The target is a DUF2384 domain-containing protein from Pseudomonadota, possibly a single domain of it: MLLMMQFDELGYLRSRVEARCASLGIGEERTDAMLDAGFGTSAKATETRLRIVDEMLMLVTDVFGVGRGADWLRHHGETFGGATPLDLATGGLSGVRRVRDHLRILHDVLAD

The starting binder is a nanobody of 112 residues: EVQLVESGGGLVQAGGSLRLSCVASGITISNQYMAWYRQPPGNERDWVATIDSEGTYYADSVKGRFTVSRDNAKNTLYLQMNSLEPEDTATYYCWDDYSKIWGQGTLVTVSS

Predicted complex (target, then binder):
């Protein structure tokens, strides 16, 4: 019972990622692929991926809002060499980082 | 009931070619957003190529060497892989965005 009262940060983070994905129309299978994108992933790598995916999804909403964010995630543009942001995010951690880093730049521009 | 089954993988020497197939059953794939991903041994899954109603799109690492296509009569997605390099060694998966399913994968090994 005391263990159940401790904050499960990874579980909370996963639930938030799942909720953000659902709001953006991202289905369960692609959400699972984003969260579990590699064979041999360690517990530390899993936490890192959760945090980066969570940040990416938050930035999508902050920069574009939910509706336009959902559209942006699915468009083929020159920014990612023809890949959609979802194509890259679904593939692996480096793809997720590229999308998040681009969104950070957009967020900083819009915030100023 | 809905399945994607990849085949055509195998061992090939560098510089060689392979054609992968992804046969769909329980769905019709004629205009669907579909993609190829690959997972090198011990590494994360990487986006390879996408086909949709507007065109075909490729990761930089495979442009000019790989071609994605489909044959609606056979309900099959293809990946033609030419000029193979050892770095192309991976399990290749097909993804259908409409039905939100993955295939089980086919292993490609490129030896030097």
């Amino acid at each position: 019972m005391l263990l159940m009262m401790q904050f499960d940060e990874l579980g909370y983070l996963r639930s938030r990622v799942e909720a953000r994905c659902a709001s953006l129309g991202i289905g369960e299978e692609r959400t699972d692929a984003m969260l579990d994108a590699g064979f041999g992933t360690s517990a530390k790598a899993t936490e890192t991926r959760l945090r980066i995916v969570d940040e990416m999804l938050m930035l999508v909403t902050d920069v574009f809002g939910v509706g336009r964010g959902a559209d942006w995630l699915r468009h083929h543009g020159e920014t990612f060499g023809g890949a959609t942001p979802l194509d890259l995010a679904t593939g692996g951690l480096s793809g997720v980082r590229r999308v998040r880093d681009h969104l950070r730049i957009l967020h900083d521009v819009l915030a100023d | 009931e809905v399945q994607l089954v990849e085949s055509g993988g195998g061992l090939v020497q560098a510089g060689g070619s392979l054609r992968l197939s992804c046969v769909a059953s329980g769905i019709t794939i004629s205009n669907q957003y579909m993609a190829w991903y690959r997972q090198p041994p011990g590494n994360e899954r990487d986006w390879v190529a996408t086909i949709d109603s507007e065109g075909t799109y490729y990761a930089d690492s495979v442009k000019g060497r790989f071609t994605v296509s489909r044959d609606n009569a056979k309900n099959t997605l293809y990946l033609q892989m030419n000029s193979l390099e050892p770095e192309d060694t991976a399990t290749y998966y097909c993804w259908d965005d409409y039905s939100k399913i993955w295939g089980q994968g086919t292993l490609v090994t490129v030896s030097s």

Numbering runs sequentially along each chain, without an antibody scheme. Nothing here is measured in a lab: both the structures and the effects of substitutions are computed predictions.

The site is a mix of helices and loops. One part, around the target's Gly27, Glu29 and Arg30, faces the binder's CDR3. Another, around the target's His76, Gly82 and Asp87, faces CDR1 and CDR2. The binder's framework also takes part, lying against the target's Thr90 to Leu93 and forming a salt bridge with its Arg49. Each variant is built on the running best and compared with it, and substitutions, always in the binder, carry forward only when they improve on it.

The first variant, Tyr57Val in CDR2, is predicted to diminish binding. Tyr57 rests against the target's His76 and Gly82, whereas the valine variant cannot be placed on the target with confidence. Glycine has no side chain and leaves its backbone open to a flat ring, so a short, branched valine probably covers this surface poorly.

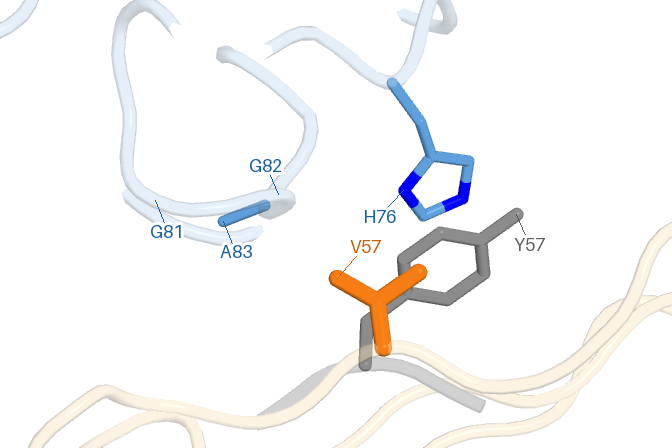
Tyr57Val near the target's His76, Gly81, Gly82 and Ala83, with the old side chain gray, the new one orange and target residues blue. Here and below, any dashes link polar atoms that lie close in one sampled model; the text counts only contacts that most of the models share.

Asp97Ser, in CDR3, is expected to reduce affinity. Asp97 forms a salt bridge with the target's Arg30, and with serine no reliable bound arrangement emerges. A hydroxyl can accept a hydrogen bond, but it offers the arginine no opposite charge, which is the likely loss.

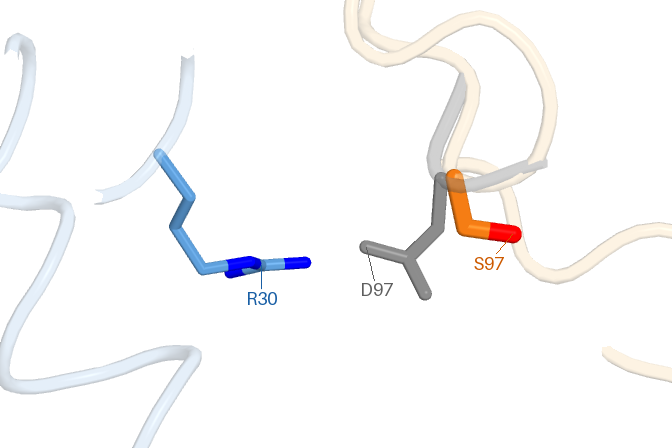
Asp97Ser laid onto the earlier design's pose, with the target's Arg30.

With Asp52Ser and Tyr57Leu together, predicted binding is reduced. Both CDR2 residues meet the target's His76, Asp52 through a hydrogen bond and Tyr57 through packing that extends to Gly82. The variant's placement is uncertain, and because it removes a carboxylate and a ring at once, the cost cannot be assigned to either.

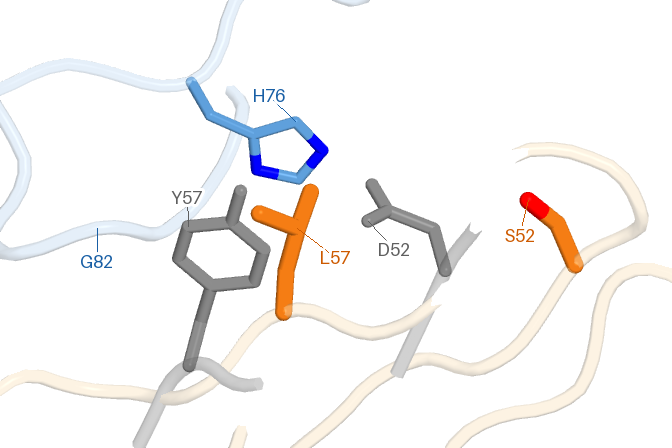
Tyr57Leu and Asp52Ser beside the target's His76 and Gly82.

Tyr33Ser, in CDR1, is predicted to be damaging. The tyrosine donates a hydrogen bond to the target's Asp87, and the serine variant yields no dependable model of the complex. Both side chains end in a hydroxyl, but serine holds it much closer to the backbone, probably out of reach of the aspartate.

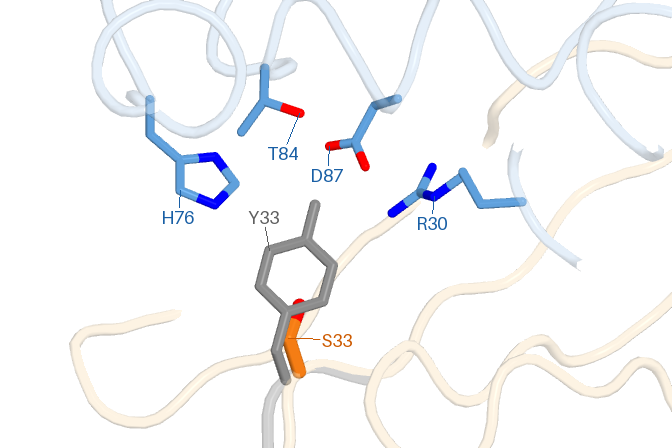
Tyr33Ser with the target's Arg30, His76, Thr84 and Asp87.

Pairing Thr50Tyr in CDR2 with Lys100Asn in CDR3 is expected to reduce affinity. Thr50 does two jobs, touching the target's His76 and hydrogen bonding to its Asp87, while Lys100 lies against the target's Gly27. The new contacts cannot be read because the docking is uncertain. A tyrosine may be too bulky for the threonine's space, though the asparagine could also be responsible.

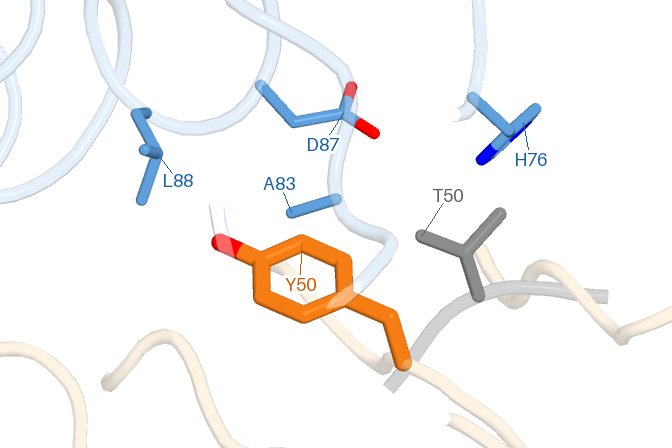
Thr50Tyr among the target's His76, Ala83, Asp87 and Leu88.

Thr50Asn with Lys100Arg is predicted to diminish binding. The same contacts with the target's His76, Asp87 and Gly27 are at stake, and the variant finds no convincing position. These substitutions look mild, since one stays polar and the other stays positive, but each changes the shape and hydrogen-bonding geometry of its side chain. Their separate effects are unknown.

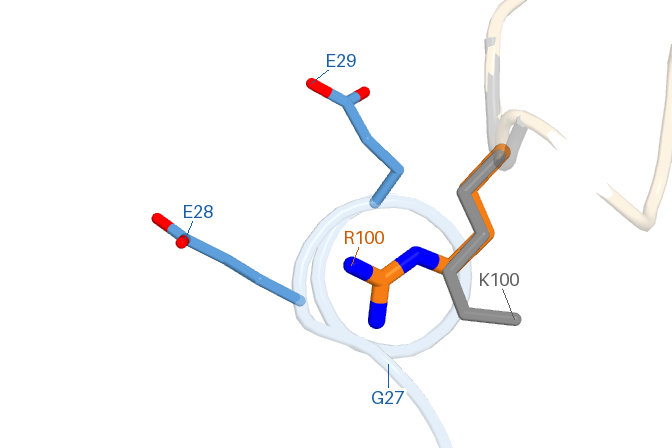
Lys100Arg laid onto the earlier design's pose, near the target's Gly27, Glu28 and Glu29.

For Thr50Asn with Asp52Glu, predicted binding is reduced, and the starting design remains the running best. Thr50 and Asp52 make neighboring hydrogen bonds to the target's Asp87 and His76, and neither bond can be confirmed in the poorly defined new complex. Glutamate keeps the charge but adds a methylene. Hydrogen bonds are sensitive to distance and angle, so either substitution could put a polar group out of register.

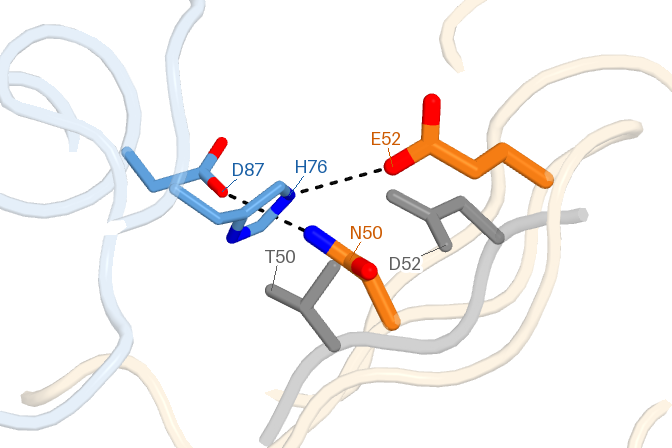
Thr50Asn and Asp52Glu facing the target's His76 and Asp87.

Tyr57Phe is expected to enhance affinity, and this variant becomes the running best. Phenylalanine sits against the target's His76 and Gly82 just as tyrosine does, so the contacts alone do not explain the gain. One reasonable inference is that the ring does the useful work, while the tyrosine hydroxyl pays a price for leaving water without gaining a partner.

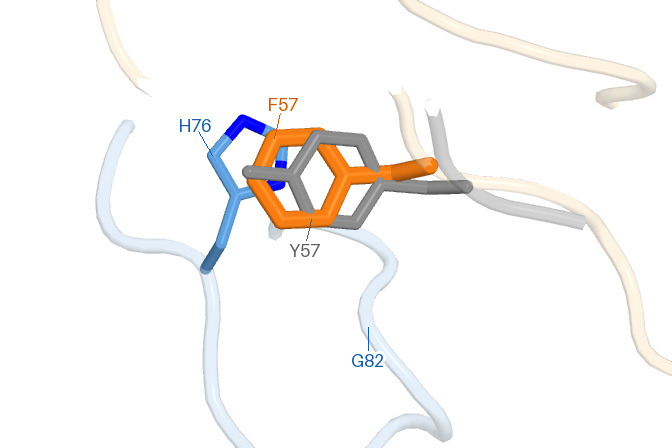
Tyr57Phe against the target's His76 and Gly82.

On this new background, Trp95Gln in CDR3 is predicted to be severely damaging. The tryptophan lies across the target's Glu29 and Arg30, and the glutamine variant has no well-defined binding mode. Long charged side chains have aliphatic stems that a broad indole ring can cover, and arginine can also interact favorably with an aromatic face. A flexible amide probably supplies little of either benefit.

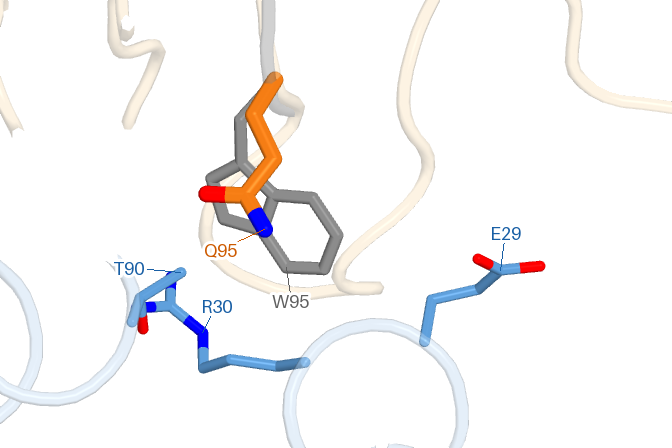
Trp95Gln laid onto the earlier design's pose, with the target's Glu29, Arg30 and Thr90.

Asn31Asp, in CDR1, is predicted to be tolerated, with essentially no change in binding. Neither residue makes a lasting contact with the target, so the added negative charge seems to have nothing nearby to attract or repel. The running best keeps Asn31.

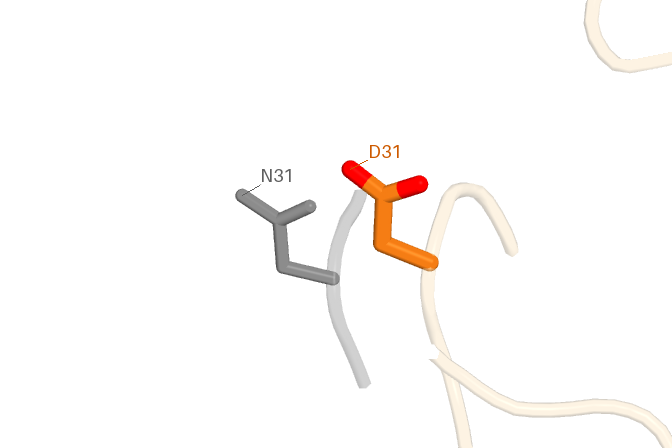
Asn31Asp, with no target residue close enough to be drawn.

Phe57His is predicted to diminish binding. In place of the phenylalanine's packing on the target's His76 and Gly82, there is only an uncertain placement of the binder. Histidine is flat and aromatic, but it is smaller and much more polar. Alongside the valine result, this suggests that the patch prefers a larger, mostly nonpolar ring.

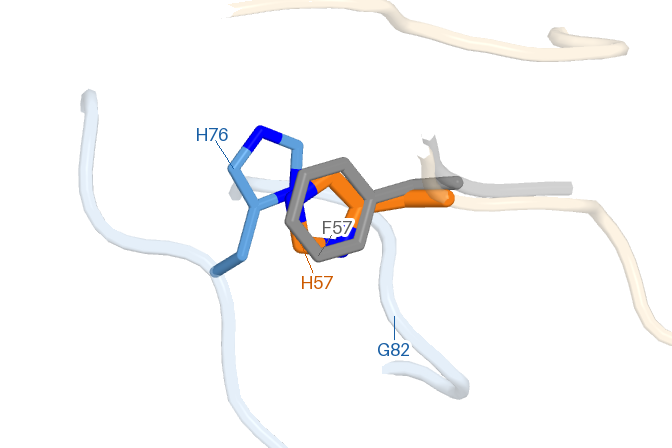
Phe57His next to the target's His76 and Gly82.

Tyr33Trp is expected to reduce affinity sharply. The running best has a hydrogen bond from Tyr33 to the target's Asp87, and the tryptophan variant cannot be docked reliably. An indole can donate a hydrogen bond, but from a different point on a wider ring system. With serine also unfavorable, the position appears to need tyrosine's particular reach and shape.

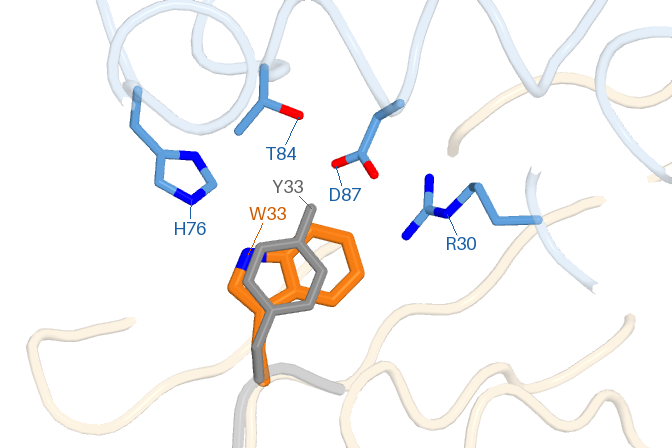
Tyr33Trp with the target's Arg30, His76, Thr84 and Asp87.

When Thr50Gln is combined with Asp97Ser, predicted binding is greatly reduced. The pair disturbs both parts of the site, altering the threonine that meets the target's His76 and Asp87 and removing the salt bridge to its Arg30. No trustworthy complex results. Asp97Ser is already unfavorable alone in the starting design, so this variant says little about glutamine itself.

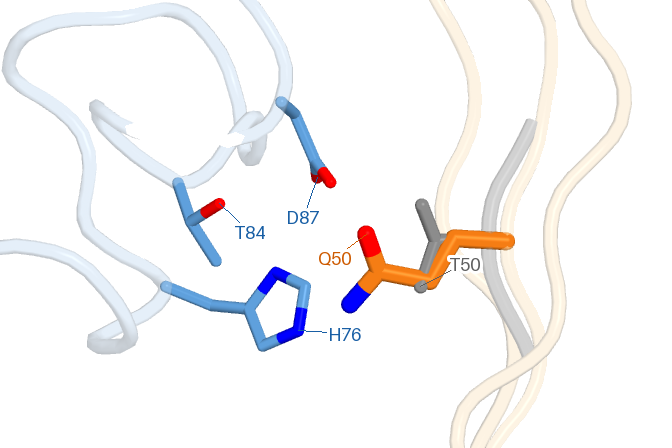
Thr50Gln laid onto the earlier design's pose, near the target's His76, Thr84 and Asp87.

Trp95His is predicted to diminish binding by a large margin. Tryptophan's contact with the target's Glu29 and Arg30 gives way to an unresolved interface. Histidine retains an aromatic ring, yet fares badly as glutamine does, which suggests that the size and nonpolar area of the indole matter.

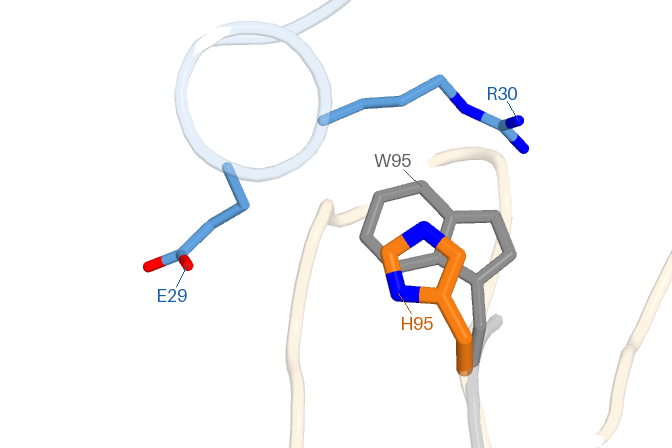
Trp95His laid onto the earlier design's pose, beside the target's Glu29 and Arg30.

Phe57Leu is predicted to be strongly damaging. The leucine variant does not settle into a clear position, whereas phenylalanine rests on the target's His76 and Gly82. Here leucine is tested without Asp52Ser, and it shows that hydrophobicity alone is not enough in these models. Histidine offers flatness and leucine offers a nonpolar surface, but the patch seems to want both.

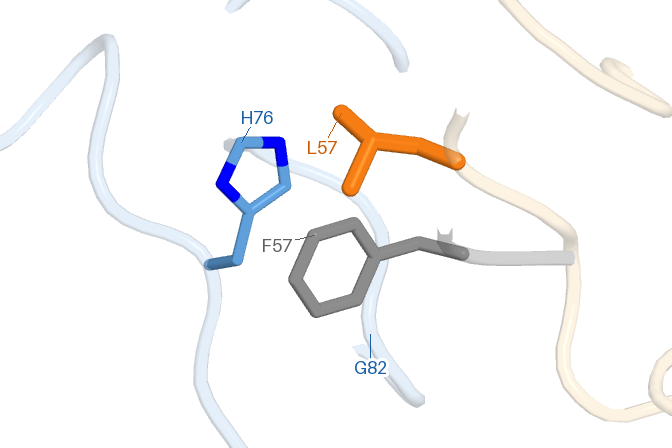
Phe57Leu beside the target's His76 and Gly82.

Tyr33Ser, now made in the design carrying Phe57, is expected to reduce affinity. This time the interface can be read: tyrosine's hydrogen bond to the target's Asp87 is gone, and serine makes no consistent contact in its place. That supports the earlier inference that serine is too short.

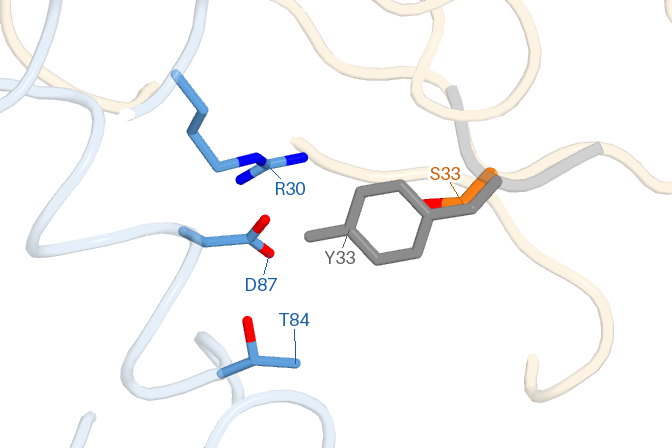
Tyr33Ser near the target's Arg30, Thr84 and Asp87.

With Asn31Asp and Lys100Glu together, predicted binding is greatly improved, and both substitutions join Phe57 in the running best. Lys100 only grazes the target's Gly25, Gly27 and Glu29 in the previous design, whereas Glu100 packs against Gly27 and hydrogen bonds to its backbone. Position 31 still has no persistent contact, and elsewhere a backbone hydrogen bond between the binder's Arg45 and the target's Gly91 is lost.

Because Asn31Asp alone is neutral on the same background, Lys100Glu is the likelier source of the gain, although it is never tested by itself. An acid might seem a poor choice near the target's Glu28 and Glu29. However, Gly27 lies just before a helix, where backbone NH groups are often free to bond with a carboxylate, and this may outweigh the nearby negative charges.

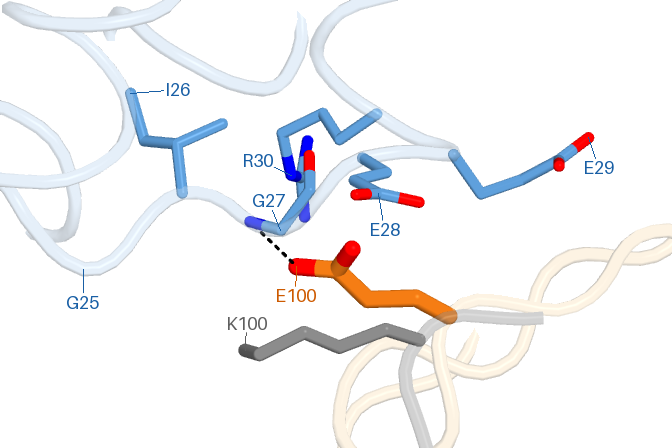
Lys100Glu alongside the target's residues from Gly25 to Arg30, including Gly27.

Phe57Asp with Glu100Arg is expected to reduce affinity drastically. The variant gives up the ring on the target's His76 and Gly82 as well as the carboxylate bonded to its Gly27, and its binding mode is left unclear. Aspartate is small and charged, and an arginine side chain cannot accept a hydrogen bond from a backbone NH. Both substitutions plausibly hurt, but their shares cannot be separated.

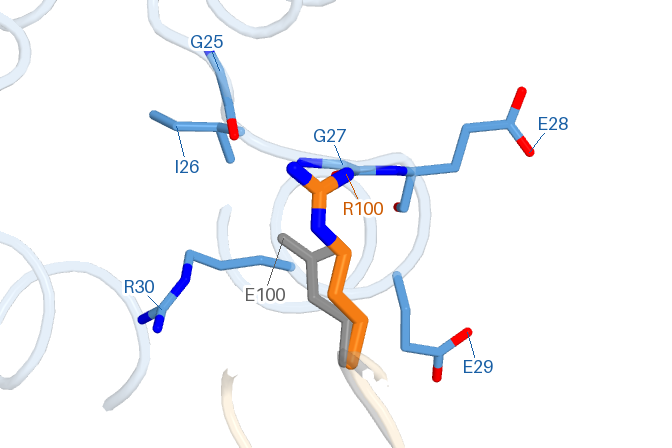
Glu100Arg laid onto the earlier design's pose, with the target's Gly25 to Arg30.

Trp95Glu is predicted to be highly damaging. The packing on the target's Glu29 and Arg30 is replaced by no credible bound structure. Glutamate could in principle pair with Arg30, but that arginine already has the binder's Asp97, and Glu29 would repel a new acid. As with glutamine and histidine, the simplest explanation is the loss of tryptophan's broad surface.

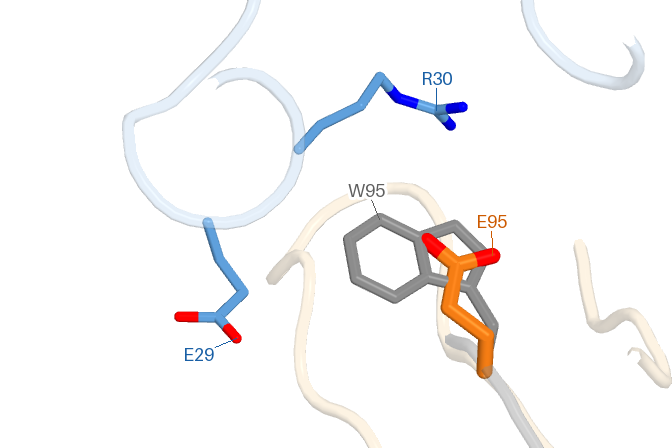
Trp95Glu laid onto the earlier design's pose, near the target's Glu29 and Arg30.

The best design overall carries Asn31Asp, Tyr57Phe and Lys100Glu: EVQLVESGGGLVQAGGSLRLSCVASGITISDQYMAWYRQPPGNERDWVATIDSEGTFYADSVKGRFTVSRDNAKNTLYLQMNSLEPEDTATYYCWDDYSEIWGQGTLVTVSS

Its predicted binding is much better than that of the starting design, although the modelled interface is only moderately confident.

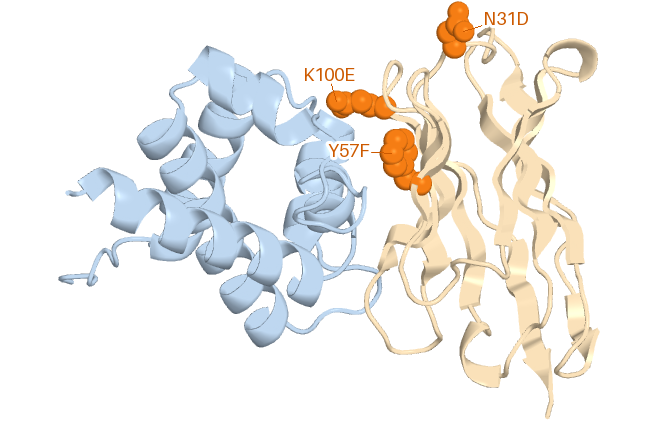
The whole final complex, with the target pale blue, the binder pale orange and the side chains that differ from the start as orange spheres.

Around the target's Gly27, Glu29 and Arg30, the predictions favor a large aromatic residue accompanied by two acids. The binder's Trp95 covers Glu29 and Arg30, Asp97 forms the salt bridge with Arg30, and Glu100 bonds to the backbone of Gly27. Around the target's His76 and Asp87, they favor a flat, nonpolar ring at binder position 57, best supplied by phenylalanine, and a tyrosine at 33, which in the best design bonds to both Thr84 and Asp87. Thr50 and Asp52 are worth keeping for their hydrogen bonds, though they are only ever changed in pairs with other substitutions.

The binder's framework residues Tyr37, Glu44, Arg45, Trp47 and Trp102 complete the modelled interface, including the Glu44 salt bridge to the target's Arg49, but no variant tests them. Position 31 accepts either asparagine or aspartate. The predictions argue against smaller polar side chains at 95, aliphatic residues or histidine at 57, serine or tryptophan at 33, removing the charge at 97 and, less certainly, a positive charge at 100.